Designing a minibinder for SufE

The target is the Fe-S metabolism protein SufE from Opitutaceae.

Target sequence: MTVASKQARLVEDLGIIENAQERLAAVVDRARRLPPLGESERVEANRVTACVSAVWIVAARGDGGRLRLRSDADSPLVRGLVALLCEVYDGATPEDAAATEPDVLEQLGLLRDLTPTRRNGLAGARARIRELAAGLAG

Starting binder: SEAAREEAALAEYKRLFKLASRQAERYARSGDPGDRAELLRLVALFLEGLPTIEEYARKSPENADRAELILRILKRIAGKQGIDF

Predicted structure:
Amino acid sequence: MTVASKQARLVEDLGIIENAQERLAAVVDRARRLPPLGESERVEANRVTACVSAVWIVAARGDGGRLRLRSDADSPLVRGLVALLCEVYDGATPEDAAATEPDVLEQLGLLRDLTPTRRNGLAGARARIRELAAGLAG
Amino acid sequence: SEAAREEAALAEYKRLFKLASRQAERYARSGDPGDRAELLRLVALFLEGLPTIEEYARKSPENADRAELILRILKRIAGKQGIDF
Repeated sequence: MTVASKQARLVEDLGIIENAQERLAAVVDRARRLPPLGESERVEANRVTACVSAVWIVAARGDGGRLRLRSDADSPLVRGLVALLCEVYDGATPEDAAATEPDVLEQLGLLRDLTPTRRNGLAGARARIRELAAGLAG
Repeated sequence: SEAAREEAALAEYKRLFKLASRQAERYARSGDPGDRAELLRLVALFLEGLPTIEEYARKSPENADRAELILRILKRIAGKQGIDF
């Protein structure tokens, strides 16, 4: 799936939750079901430096040369939001991912009550995914 | 046909999720026993669709994830109002 089509599906699926607080809670809950990164992966080399709190993103080529993304974070809220960003990109070609800047968090109203620092950190996480994808492109 | 039956069931599943979610908010504000009774009725209707949704879920892991999310969220919303299922 492309990043754009994956985003459209996620916006549809989460958008049926009309209450914004319940929708945010659902995003946090979905991330709780994801396995955490191992200690060997929660290292400085995998840190998203734009994030003040600890955020890690690991990227690799999976089946068919498509992106395989995993993430972790110390804050449950940030972990949920970063996991959703990774999910939008996961399974896309590296070329598509590098060229695309999805606005899934904005479309779902998930940034509304965040501090400017957290908003900037999440924009940095998206930029980091695109950077990792560009390094895997080709 | 089975595909048409599943499509209709999924549409109804989503519709009842939205109605039950809105009703839970109404009951949370009102505390009215009539609003609670209506929430229970909507949850019961939602649950009637589960067997067909389970067929949809078996078709792929993605379908399973989509169906499970809706169920899990309604359980949380209704659970806040003392309704467990």

All structures and effects described here are model predictions, untested by experiment.

Problem: Binder Asn63, in helix 3, makes no steady target contact. What does N63Y do?

Solution: The candidate scores above the starting design and becomes the parent sequence. Tyr63 has no steady contact either. Binder Lys14 gains a salt bridge to target Asp13 while some packing elsewhere is lost, so the benefit may be indirect.

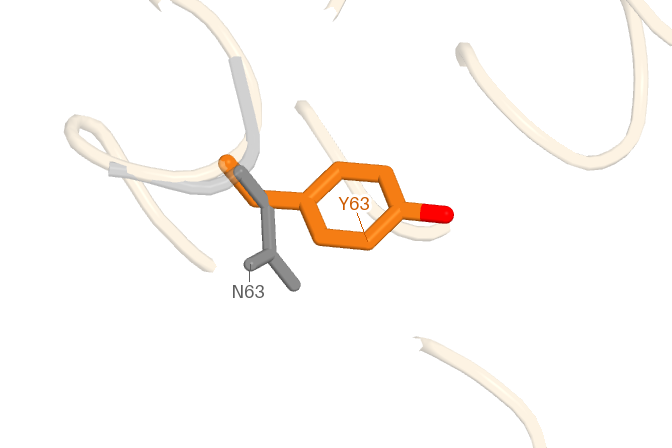
N63Y is shown with the old side chain gray and the new one orange; target residues, blue in close-ups, are too distant to appear. Dashes in these pictures mark polar contacts in a single prediction; the description keeps to bonds found in a majority of the models.

Problem: Binder Ile70, in helix 3, rests against target Ile16. How does I70F fare?

Solution: It is predicted to be neutral, and the parent sequence stays. The ring reaches target Asp13 as well as Ile16, without evident gain.

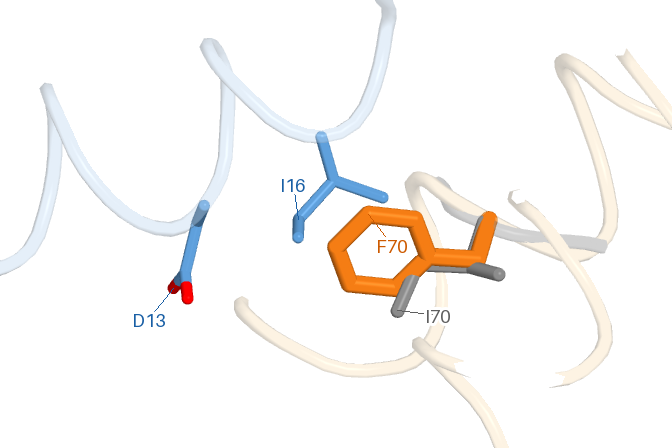
I70F with target Asp13 and Ile16.

Problem: Binder Phe17, in helix 1, covers target Ile16 and Ile17, while Glu62, in helix 3, pairs with target Arg9. What follows from F17Y with E62G?

Solution: The candidate scores far below the parent sequence. Tyr17 retains only Ile16, and Gly62 just grazes Arg9. Lost hydrophobic packing, the lost salt bridge or both could be responsible.

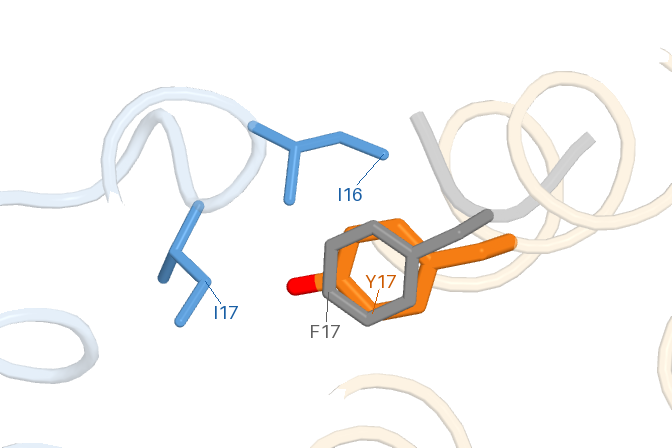
F17Y with target Ile16 and Ile17.

Problem: In helix 3, binder Ile70 touches target Ile16, and Ile77 touches target Glu22. What if I70K and I77R are combined?

Solution: The pair is predicted to be strongly deleterious, and no reliable binding arrangement emerges. A charge beside hydrophobic Ile16 may be costly, but neither substitution is tried alone.

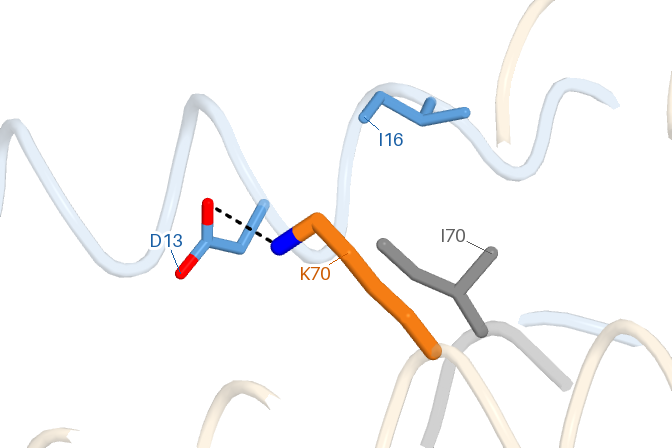
I70K with target Asp13 and Ile16.

Problem: Binder Ala57, in helix 2, has no stable target contact. What is the effect of A57L?

Solution: It scores far below the parent sequence. Leu57 also stays off the target, so contacts offer no explanation; the larger side chain might crowd the binder's own helices.

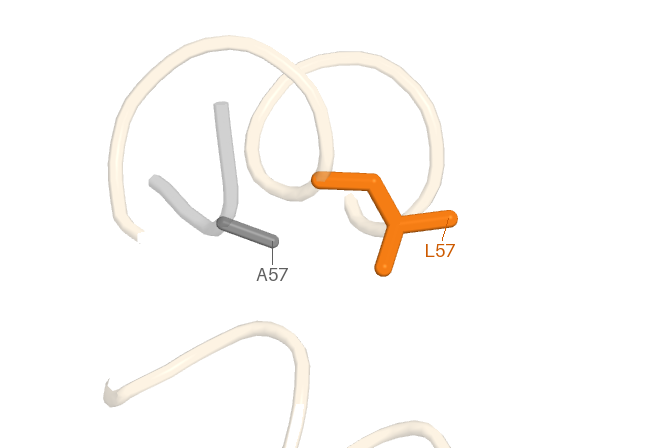
A57L, with no target residue near enough to draw.

Problem: Binder Glu62 forms a salt bridge with target Arg9. How does E62H compare?

Solution: The prediction is strongly deleterious. His62 hydrogen-bonds to Arg9 and lies against it, but a largely neutral ring apparently cannot replace the negative charge.

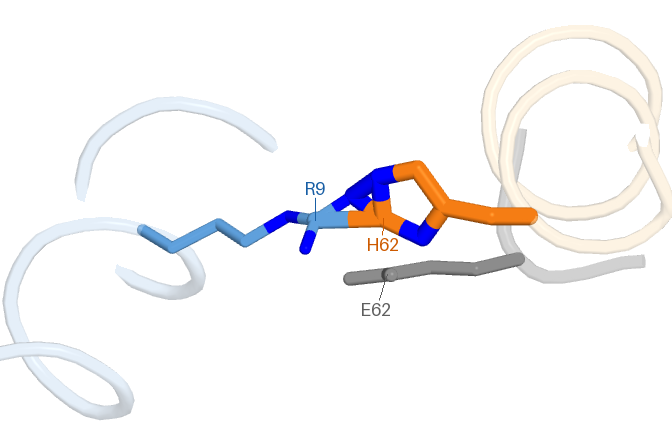
E62H with target Arg9.

Problem: Binder Leu10, in helix 1, lacks a steady target contact. What happens with L10F?

Solution: This candidate scores below the parent sequence. Phe10 only brushes target Asp13, which does little to explain the decline.

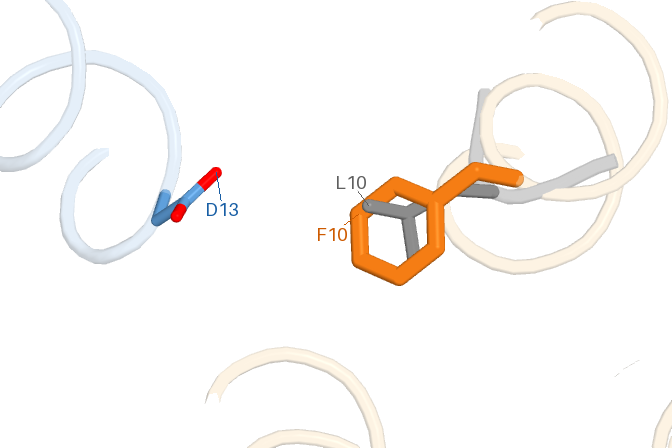
L10F with target Asp13.

Problem: From helix 1, binder Arg22 pairs with target Glu18, and Glu25 hydrogen-bonds to target Asn19, both in a loop. What do R22K and E25D do together?

Solution: They score far below the parent sequence. Lys22 keeps the salt bridge, and binder Leu69 gains contact with target Leu14, but Asp25 loses Asn19. A weaker modelled hold on the loop may contribute.

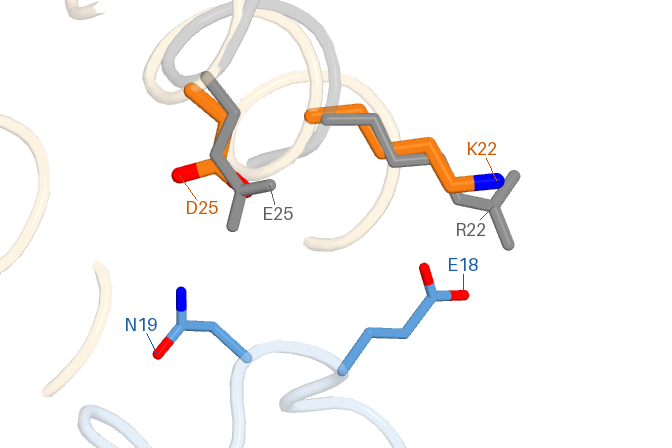
R22K and E25D with target Glu18 and Asn19.

Problem: What does E25D do alone, given binder Glu25's hydrogen bond to target Asn19?

Solution: It is predicted to be deleterious. Aspartate keeps the charge but, one carbon shorter, seems unable to reach Asn19. The previous candidate's larger drop suggests that R22K adds a cost there, despite its intact salt bridge.

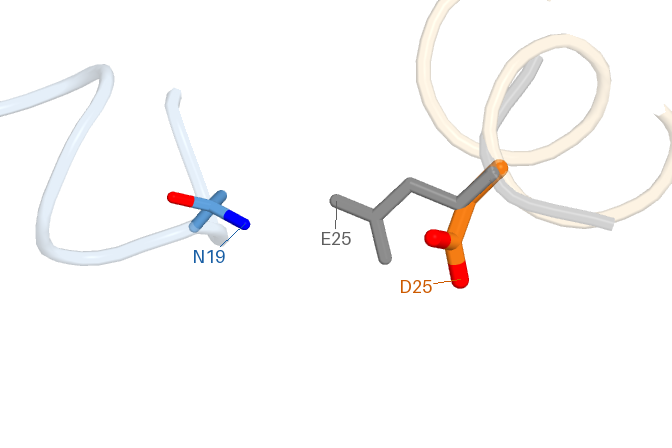
E25D with target Asn19.

Problem: Binder Arg76, in helix 3, forms a salt bridge with target Glu22. What comes of R76E?

Solution: The candidate lands far below the parent sequence. The bridge disappears and Glu76 sits near target Asp29, so repulsion probably replaces attraction on this acidic stretch of helix.

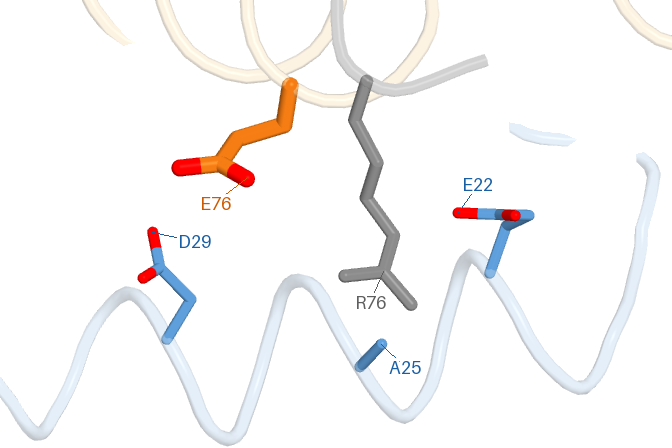
R76E with target Glu22, Ala25 and Asp29.

Problem: Binder Glu62 pairs with target Arg9. Binder Arg66 lies against that same arginine, despite their like charges, and pairs with target Asp13. How does E62D with R66K score?

Solution: It scores below the parent sequence. Lys66 keeps the Asp13 bridge, but Asp62 scarcely reaches Arg9, and binder Lys14 loses its bridge to target Glu12. Length probably matters at position 62, although R66K may share the cost.

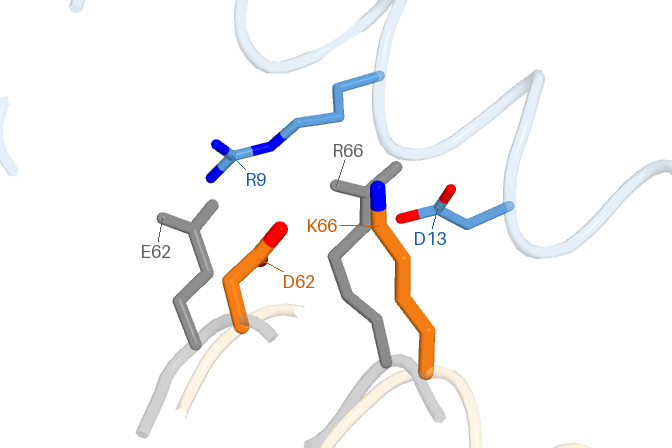
E62D and R66K with target Arg9 and Asp13.

Problem: Binder Glu25 hydrogen-bonds to target Asn19, and Lys80, in helix 3, pairs with target Glu22. What results from E25D with K80E?

Solution: The combination is predicted to be strongly deleterious. Asp25 loses its contact, Glu80 faces the like-charged Glu22, and the binder shifts on the target. The drop exceeds that of E25D alone, suggesting an added penalty for reversing the charge.

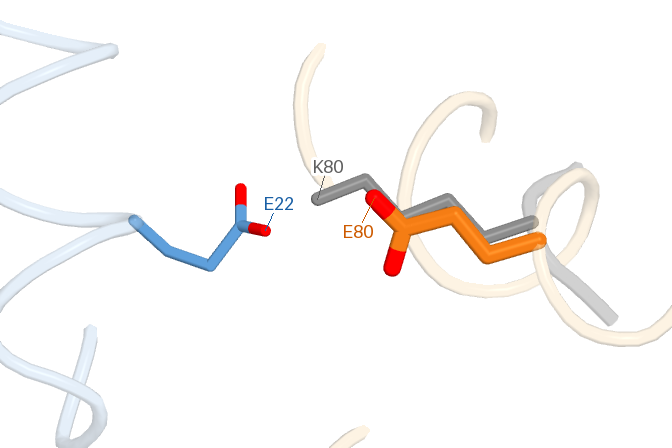
K80E with target Glu22.

Problem: Binder Lys14, in helix 1, bridges to target Glu12 and Asp13 and touches Ile16, while Arg76 pairs with target Glu22. What about K14A with R76K?

Solution: This candidate scores far below the parent sequence, and its placement on the target is uncertain. Alanine cannot form Lys14's salt bridges, a plausible cause, but lysine may also be a poor stand-in for Arg76.

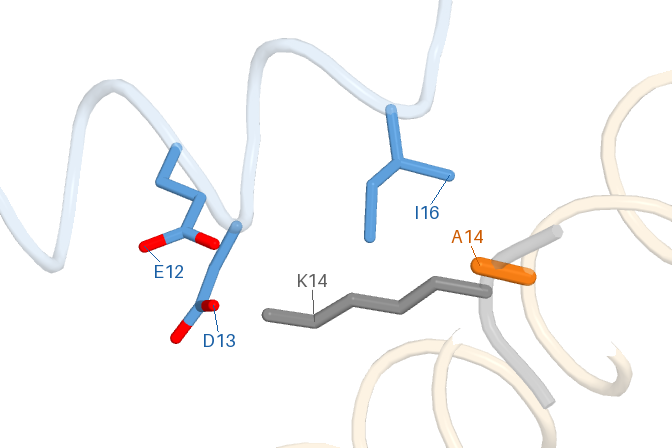
K14A with target Glu12, Asp13 and Ile16.

Problem: Binder Arg76 pairs with target Glu22, and Ile77 rests against it. How do R76Y and I77R perform?

Solution: Together they are predicted to be strongly deleterious, with no dependable model of the complex. Moving the positive charge one position along may fail to preserve the pairing, though the separate effects are unknown.

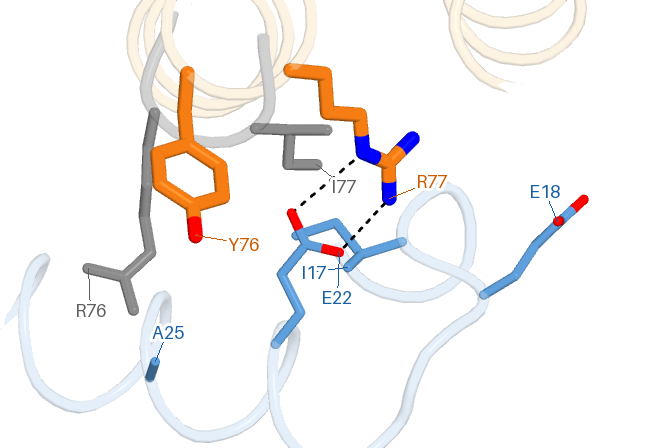
R76Y and I77R with target Ile17, Glu18, Glu22 and Ala25.

Problem: Binder Ile73, in helix 3, contacts target Ile17 and Ala26. What does I73L change?

Solution: The candidate scores below the parent sequence. Leu73 keeps Ile17 but trades Ala26 for Ile16. Binder Arg66 gains a bridge to target Glu12, among other new contacts, while binder Glu25, Arg72 and Ile77 lose their links to target Asn19, Asp29 and Glu22, respectively. Leucine's different branching may unsettle the wider fit.

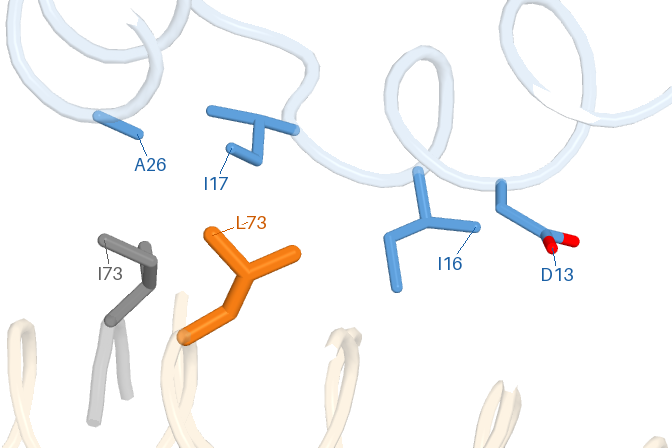
I73L with target Asp13, Ile16, Ile17 and Ala26.

Problem: Binder Phe46, in helix 2, has no steady target contact, while Ile73 touches target Ile17 and Ala26. What is predicted for F46Y with I73A?

Solution: The pair is predicted to be beneficial and gives the new parent sequence. Tyr46 remains off the target, and Ala73 keeps only Ile17. Binder Leu69 gains target Leu14, and binder Asp65 forms a salt bridge with target Arg30, although it also nears the like-charged Glu87. Less bulk at position 73 may let helix 3 settle differently, but neither substitution can be credited alone.

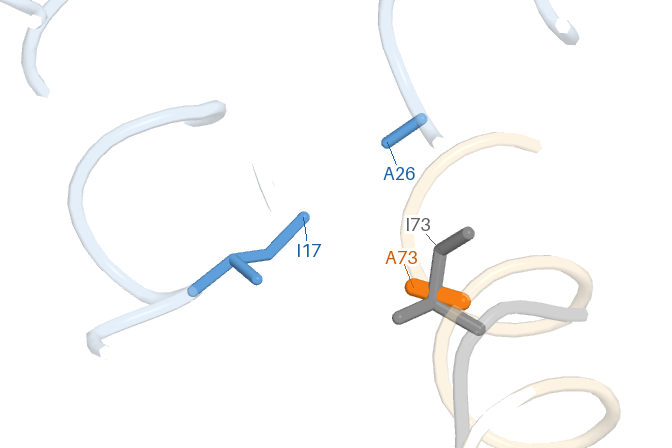
I73A with target Ile17 and Ala26.

Problem: Binder Ile70 still rests against target Ile16. What does I70F do in this parent sequence?

Solution: It scores above the parent sequence and is kept. Phe70 again touches target Asp13 and Ile16. Binder Leu69 now also contacts Asp13 and Ile17, while Ala73 loses Ile17. Since I70F was neutral earlier, its benefit appears to depend on F46Y, I73A or both; Ala73, a helical turn away, may leave room for tighter packing.

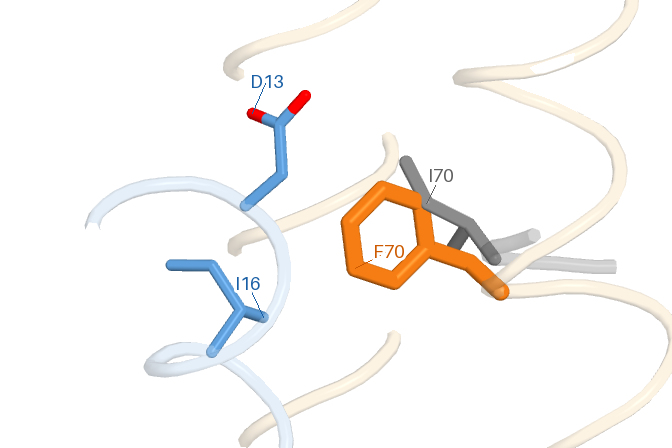
I70F with target Asp13 and Ile16.

The best design carries F46Y, N63Y, I70F and I73A. It scores far above the starting design, and its interface is predicted with confidence.

Final sequence: SEAAREEAALAEYKRLFKLASRQAERYARSGDPGDRAELLRLVALYLEGLPTIEEYARKSPEYADRAELFLRALKRIAGKQGIDF

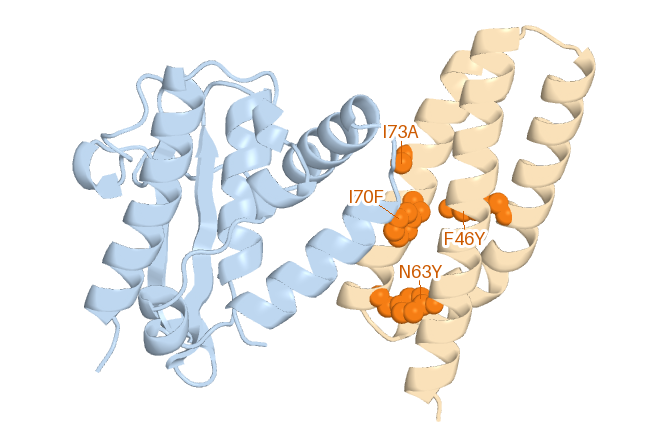
The final complex, with the target pale blue, the binder pale orange and side chains that differ from the start as orange spheres.

For this target, the predictions favor a hydrophobic center built from binder helices 1 and 3. Phe17, Leu69 and Phe70 together cover target Leu14, Ile16 and Ile17, with the ring at position 70 helping once Ala73 and Tyr46 are present. Tyr63 is also favored, without steady target contact.

Around that center, the predictions favor complementary charges and sufficient reach. Positive binder side chains meet target acids: Lys14 at Glu12 and Asp13, Arg22 at Glu18, Arg66 at Asp13, Arg72 at Asp29, and Arg76 and Lys80 at Glu22. Binder Glu62, Asp65 and Glu68 meet target Arg9, Arg30 and Arg33, respectively, and binder Glu25 reaches target Asn19. Of these, Glu25, Glu62 and Arg76 have the support of single substitutions.

The predictions disfavor acids at binder positions 76 and 80, shortening Glu25, removing the charge at 62, leucine at 73, and the bulkier replacements tried at 10 and 57.